The target was a DUF4279 domain-containing protein from Xanthomonas.

Target sequence: MTEDSYKISLRIWHPTSSSSTIVDEVGLKSNFLQSVGDRRKNPNGNELDGFYKQSYCTFSIAEKVCGCFVDGLNSALPLLKEKRDYFSQVRREGGRLDLFVGVFVESSSGFILKYVDMGALADLGIDLSVEFYI

Starting nanobody, numbered sequentially along the chain: DVQLVESGGGLVQAGGSLRLSCAASGFTNDDRIMYWGRQAPGKGREWVSGIAWGSGSTAYASSVKGRFTISRDNAKNTLYLQMNNLKPEDTALYYCARYEFTPYGEVEYWGQGTQVTVSS

A model of the two together, with the target as the first chain:
């Protein structure tokens, strides 16, 4: 089928844990970090008025040129299962987490998310967020 | 309709204590985050302490950790800030806020604030 490319990231929002705590617990390559209570900054690093009301951290999970993201998701599940207790802790502390999938499409495309995979995500307590870019 | 009303501010000597209250009314949501912020004259807004309402998890700015305690009372829908060992640099307008994250953006509600003045 497709010339689609994808990137999968783990995203964590936490009302009270710092970004350094989240990074230490996840132990994966981080892409973007904001810590609760820190002064807001623009992309150039210049300070803005205000502060972050919760921490927001993203981590690299999978990416591939010319592939279906469901395969990347399946390959990542064992790694995510190793973090299950921490994910439960995040939710108990009032945090949220999901897997964000960015799909770069060249034409009309689709996917099948099998019920086994949905069950695995539900067991981990992780939502799946999919966004298509043309 | 969400309303937040702060009280408990005043003039206190350094080393003293105050307890701030934030009475909330309107729709309740256990997923909400509430926090205290402050703003001193001529300075930017500063986050002081936050609490995840449902879980009770808390966090503090380093400048107040060990001196301030955030808490809530579910029955009264009220947020508190116990401030001990107050210092002149704690002088500011203190306000409570309610913050909710949604997939489509942030929703935030603010109180008008209560003044805390710490004399040396």
């Amino acid at each position: 089928m497709t010339e689609d490319s994808y990137k999968i990231s783990l995203r964590i929002w936490h009302p009270t844990s710092s970004s350094s705590t989240i990074v230490d617990e996840v132990g994966l390559k981080s892409n973007f970090l904001q810590s609760v209570g820190d002064r807001r900054k623009n992309p150039n690093g210049n300070e803005l008025d205000g502060f972050y009301k919760q921490s927001y951290c993203t981590f690299s999970i999978a990416e591939k040129v010319c592939g279906c993201f469901v395969d990347g998701l399946n390959s990542a599940l064992p790694l995510l299962k190793e973090k299950r207790d921490y994910f439960s802790q995040v939710r108990r502390e009032g945090g949220r987490l999901d897997l964000f999938v960015g799909v770069f499409v060249e034409s009309s495309s689709g996917f099948i998310l099998k019920y086994v995979d949905m069950g695995a995500l539900a067991d981990l307590g992780i939502d799946l967020s999919v966004e298509f870019y043309i | 309709d969400v309303q937040l009303v702060e009280s408990g501010g005043g003039l206190v000597q350094a080393g003293g204590s105050l307890r701030l209250s934030c009475a909330a009314s309107g729709f309740t949501n256990d997923d909400r985050i509430m926090y205290w912020g402050r703003q001193a004259p001529g300075k930017g807004r500063e986050w002081v302490s936050g609490i995840a309402w449902g879980s009770g998890s808390t966090a503090y700015a380093s400048s107040v950790k060990g001196r301030f305690t955030i808490s809530r009372d579910n029955a009264k829908n009220t947020l508190y800030l116990q401030m001990n060992n107050l210092k002149p640099e704690d002088t500011a307008l203190y306000y409570c806020a309610r913050y909710e994250f949604t997939p489509y953006g942030e929703v935030e509600y603010w109180g008008q604030g209560t003044q805390v003045t710490v004399s040396s």

All structures and binding effects here were predicted by computer, and none was measured at the bench.

## Variant 1: Y99K

Y99K, in the nanobody's CDR3, scored far below the starting design, which remained our reference, the best design so far. Tyr99 had rested against the target's Lys53 and Gln54, but with lysine no reliable binding pose emerged. Losing the broad aromatic surface probably hurt, and a positive charge near Lys53 may have added to the cost.

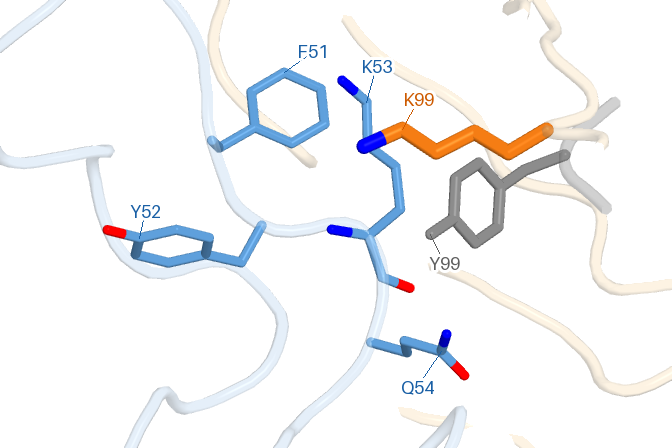
Y99K laid onto the reference pose, with the old side chain gray, the new one orange, and target Phe51, Tyr52, Lys53 and Gln54 blue. In every panel, a dashed line is a polar contact in that particular model; a bond that most other predictions lack is treated as absent in the text.

## Variant 2: F101V

Two residues along CDR3, F101V scored above the reference and was carried forward. Phe101 had packed against the target's Trp13 and Arg96, whereas valine only grazed target Gln54 and Arg96. So the contacts did not explain the gain, though perhaps the bulky ring had been awkward to accommodate.

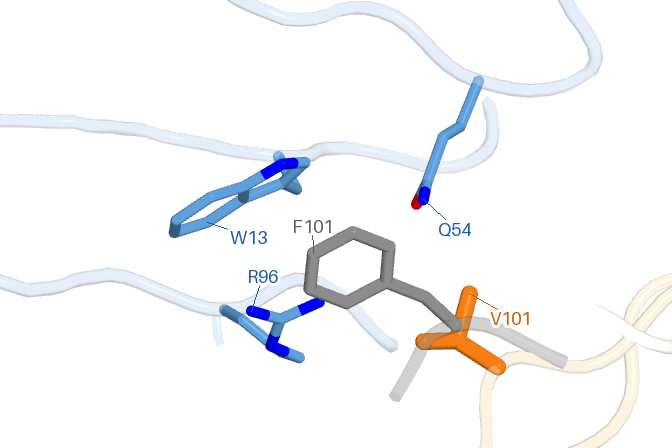
F101V beside target Trp13, Gln54 and Arg96.

## Variant 3: A52M

In CDR2, A52M scored far below the new reference. Ala52 had set its lone methyl group against the target's Pro15, and the methionine variant could not be placed with confidence. That suggested a snug fit with little room for a longer chain.

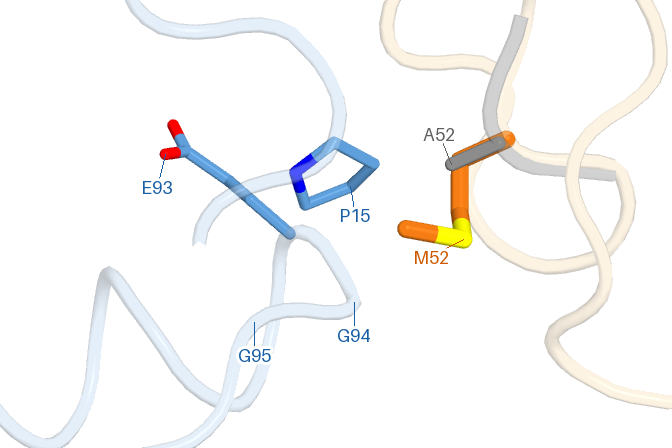
A52M overlaid on the reference pose, near target Pro15, Glu93, Gly94 and Gly95.

## Variant 4: S55N

Another CDR2 edit, S55N, also scored far below the reference. Ser55 had leaned on the target's Glu93 and hydrogen-bonded to its backbone. Asparagine left the pose uncertain despite being able to donate hydrogen bonds, so its extra size was a plausible culprit.

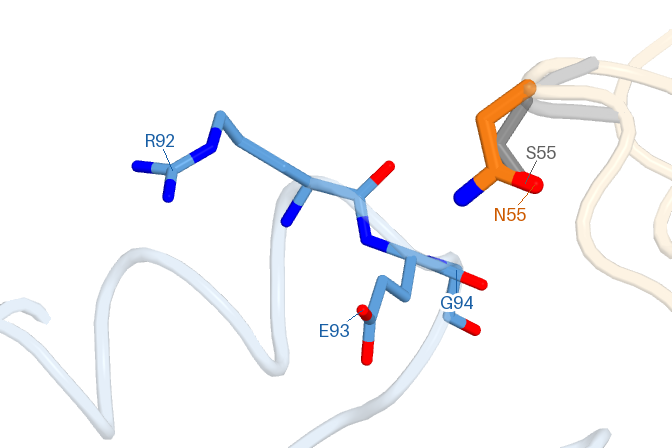
S55N superimposed on the reference pose, beside target Arg92, Glu93 and Gly94.

## Variant 5: I33M

With I33M in CDR1, the design scored far below the reference. Ile33 had nestled against the target's Pro15, and methionine gave no dependable complex. Both side chains are hydrophobic, so what mattered may have been isoleucine's compact, branched shape.

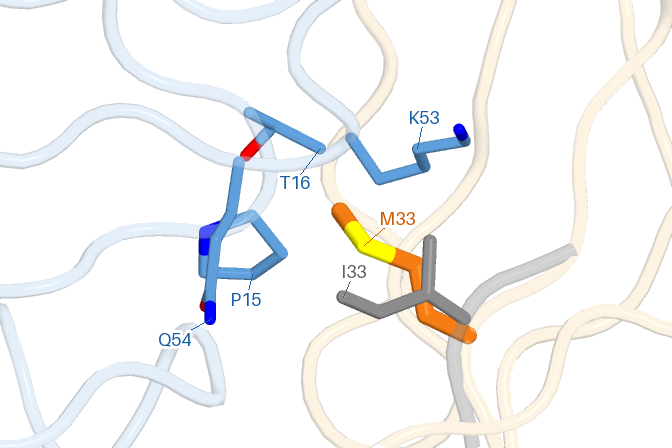
I33M laid onto the reference pose, with target Pro15, Thr16, Lys53 and Gln54.

## Variant 6: G50Y

G50Y put a large ring into CDR2 and scored far below the reference. Gly50 had only brushed the target's Thr16, and with tyrosine the nanobody found no convincing position. A light contact need not mean spare room, and the ring probably crowded the interface.

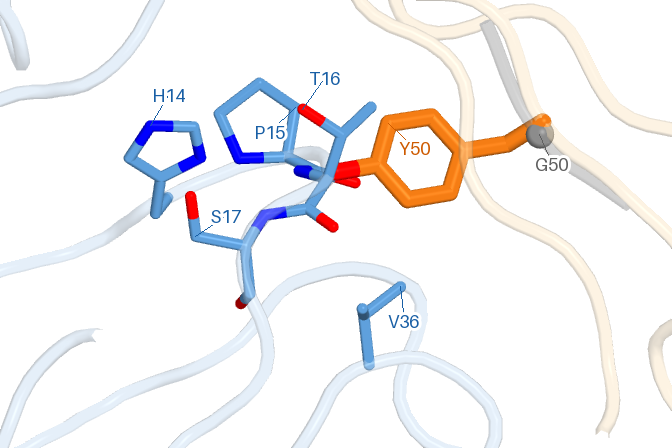
G50Y overlaid on the reference pose, near target His14, Pro15, Thr16, Ser17 and Val36.

## Variant 7: Y99L

Back in CDR3, Y99L scored below the reference. Where tyrosine had packed against the target's Lys53 and Gln54, leucine hardly reached them. Elsewhere, nanobody Ser57 gained contact with target Glu93, and nanobody Glu106 hydrogen-bonded to target Gln54. Those additions apparently could not make up for the ring.

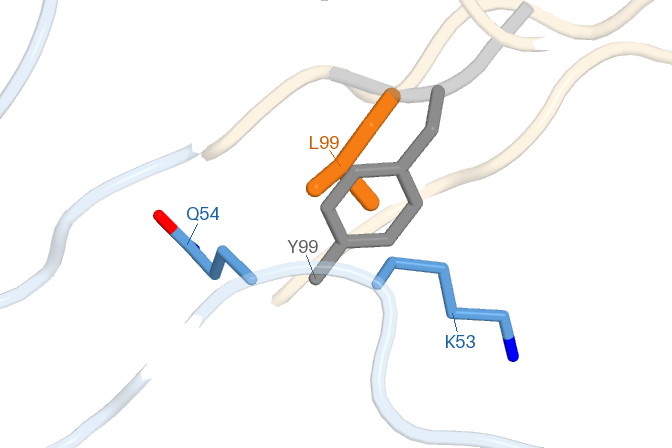
Y99L beside target Lys53 and Gln54.

## Variant 8: Y35E

The CDR1 edit Y35E scored far below the reference. Tyr35 had lain against the target's Phe51 and Lys53, while glutamate yielded no trustworthy pose. You might have expected an acid to suit the lysine, but an aromatic face probably made a better partner for the phenylalanine ring and lysine's hydrocarbon stem.

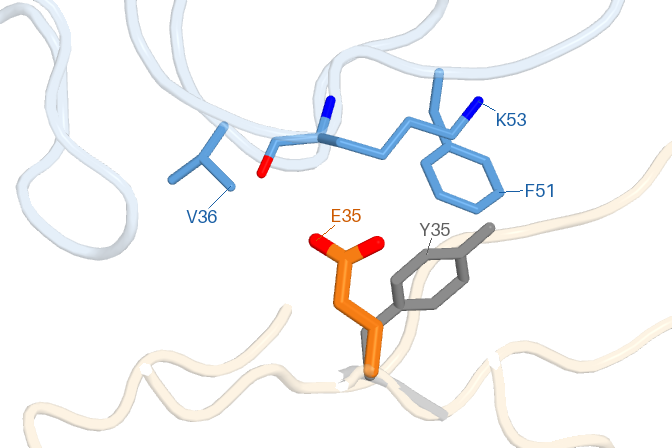
Y35E superimposed on the reference pose, with target Val36, Phe51 and Lys53.

## Variant 9: A59H

A59H, in CDR2, scored far below the reference. Ala59 had sat against the target's Thr16. Histidine kept that contact, reached target Val36 and hydrogen-bonded to its backbone, while nanobody Trp47 gained contact with target Lys53. These richer contacts did not account for the drop, although burying a larger, polar ring may have carried a cost.

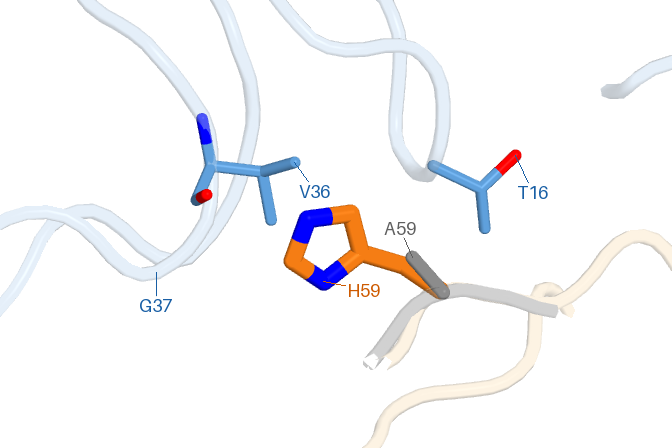
A59H near target Thr16, Val36 and Gly37.

## Variant 10: R32A

R32A, in CDR1, scored above the reference and joined F101V in the design carried forward. Neither arginine nor alanine touched the target consistently, so direct contacts offered no explanation. Removing a long, charged side chain might have helped the loop position its neighbor, Ile33.

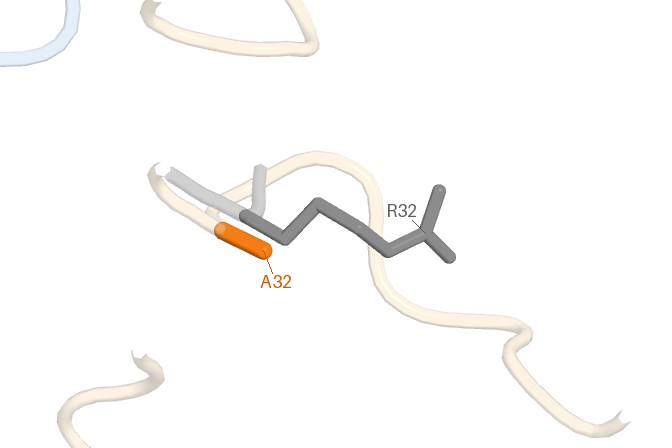
R32A, with no target residue close enough to be drawn.

## Variant 11: S55A

S55A scored about level with the updated reference and was not kept. Alanine still packed against the target's Glu93 but lost serine's hydrogen bond to that backbone. Nearby in CDR2, Ser57 picked up both packing and a backbone hydrogen bond with Glu93, which may have compensated.

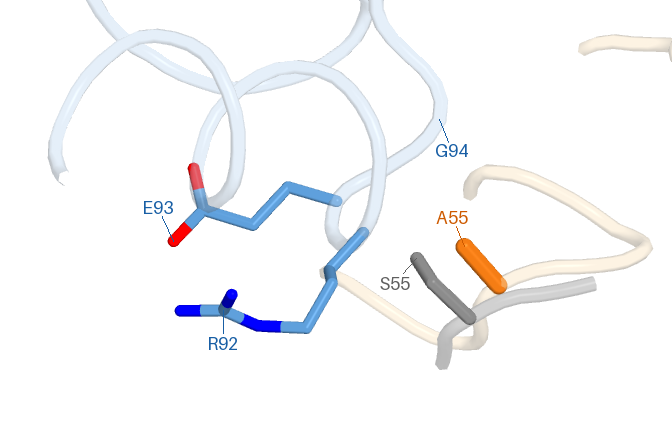
S55A beside target Arg92, Glu93 and Gly94.

## Variant 12: Y99D

Aspartate in CDR3, through Y99D, scored far below the reference. Of tyrosine's two target partners, it kept Lys53 and lost Gln54, while the nanobody's framework residue Arg45 added a backbone hydrogen bond to target Asp49. Positive, aliphatic and negative replacements had now all fallen short, pointing to a preference for tyrosine's large, flat side chain.

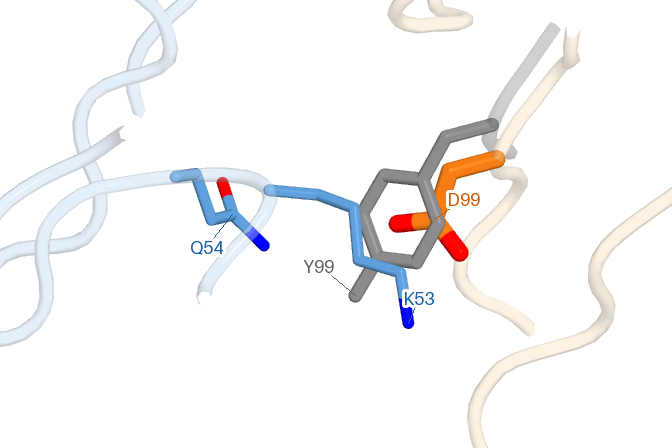
Y99D next to target Lys53 and Gln54.

## Variant 13: S55N

S55N, this time on the design carrying R32A, again scored far below the reference. Here a pose was available, and asparagine preserved both the packing on target Glu93 and the hydrogen bond to its backbone. The contacts thus left the loss unexplained, but since alanine had been tolerated, a size limit in this CDR2 position seemed plausible.

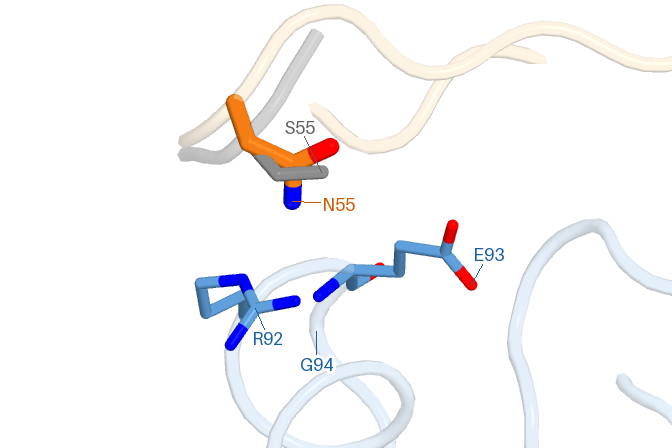
S55N with target Arg92, Glu93 and Gly94.

## Variant 14: V101S

V101S scored roughly even with the reference, so valine stayed in CDR3. Its glancing contacts with the target's Gln54 and Arg96 gave way to a hydrogen bond from serine to Gln54. With a polar and a nonpolar residue faring alike, the earlier gain here may have come simply from shedding phenylalanine's bulk.

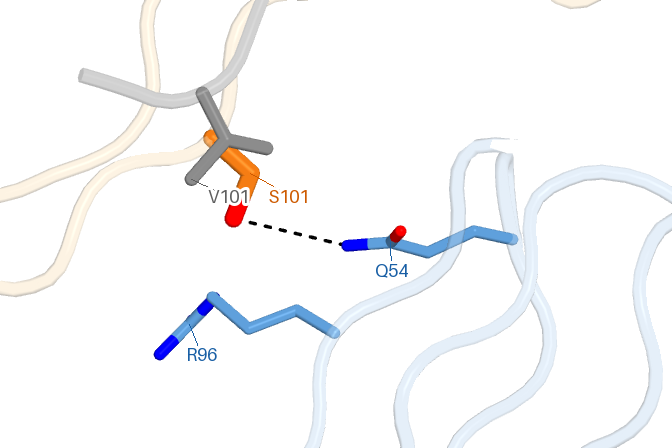
V101S beside target Gln54 and Arg96.

## Variant 15: I33Y

The variant carrying I33Y scored far below the reference. From CDR1, Ile33 had fitted against the target's Pro15 and Gln54, but tyrosine left no credible arrangement of the two proteins. Together with methionine, this suggested a site that tolerated neither a longer chain nor a wide ring.

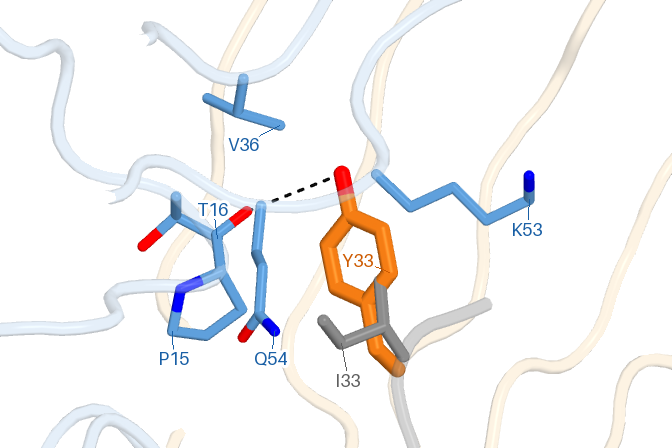
I33Y laid onto the reference pose, among target Pro15, Thr16, Val36, Lys53 and Gln54.

## Variant 16: A52L

In CDR2, A52L scored far below the reference. Alanine had tucked against the target's Pro15, and leucine, like methionine, could not be modelled in a reliable complex. Hydrophobic chemistry ought to suit a proline ring, so bulk was the likelier problem for both.

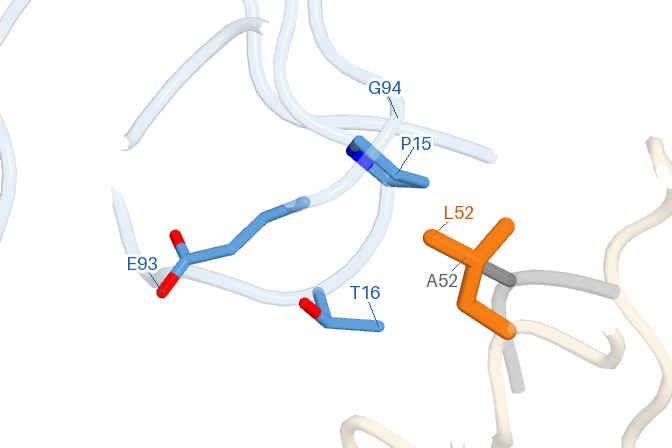
A52L overlaid on the reference pose, near target Pro15, Thr16, Glu93 and Gly94.

## What the predictions favored

The best design overall carried R32A and F101V. It scored far above the start, and its interface was predicted with moderate confidence.

Final sequence: DVQLVESGGGLVQAGGSLRLSCAASGFTNDDAIMYWGRQAPGKGREWVSGIAWGSGSTAYASSVKGRFTISRDNAKNTLYLQMNNLKPEDTALYYCARYEVTPYGEVEYWGQGTQVTVSS

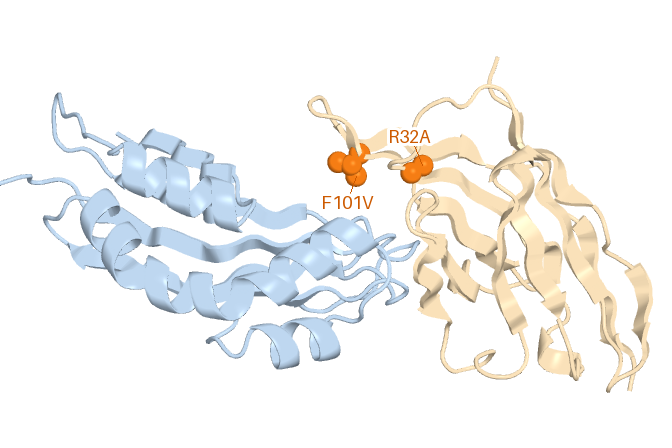
The whole final complex, with the target pale blue, the nanobody pale orange and the side chains changed by R32A and F101V as orange spheres.

So what did this target want? The predictions favored aromatic and compact hydrophobic side chains against a site made mostly of loops. Nanobody Tyr35 covered target Phe51 and Lys53, Tyr99 covered target Lys53 and Gln54, and the branched Ile33 met target Pro15 and Gln54. In CDR2, they favored small residues: glycine at 50, alanine at 52 and 59 against target Pro15 and Thr16, and serine or alanine at 55 beside Glu93 in a target helix.

Other modelled contacts came from nanobody positions that were never edited, so their importance went untested. Trp47 lay against target Val36, Gly37 and Phe51, and Ser57 against target Thr16. Arg45 made a backbone hydrogen bond to target Arg39 and a salt bridge with target Asp49, while Glu108 paired with target Lys53.

Away from those main contacts, the predictions preferred less bulk, with alanine over arginine at nanobody position 32 and valine or serine over phenylalanine at 101. They argued against replacing Tyr35, Tyr99 or Ile33, and against enlarging the small CDR2 residues, even where a larger side chain added contacts.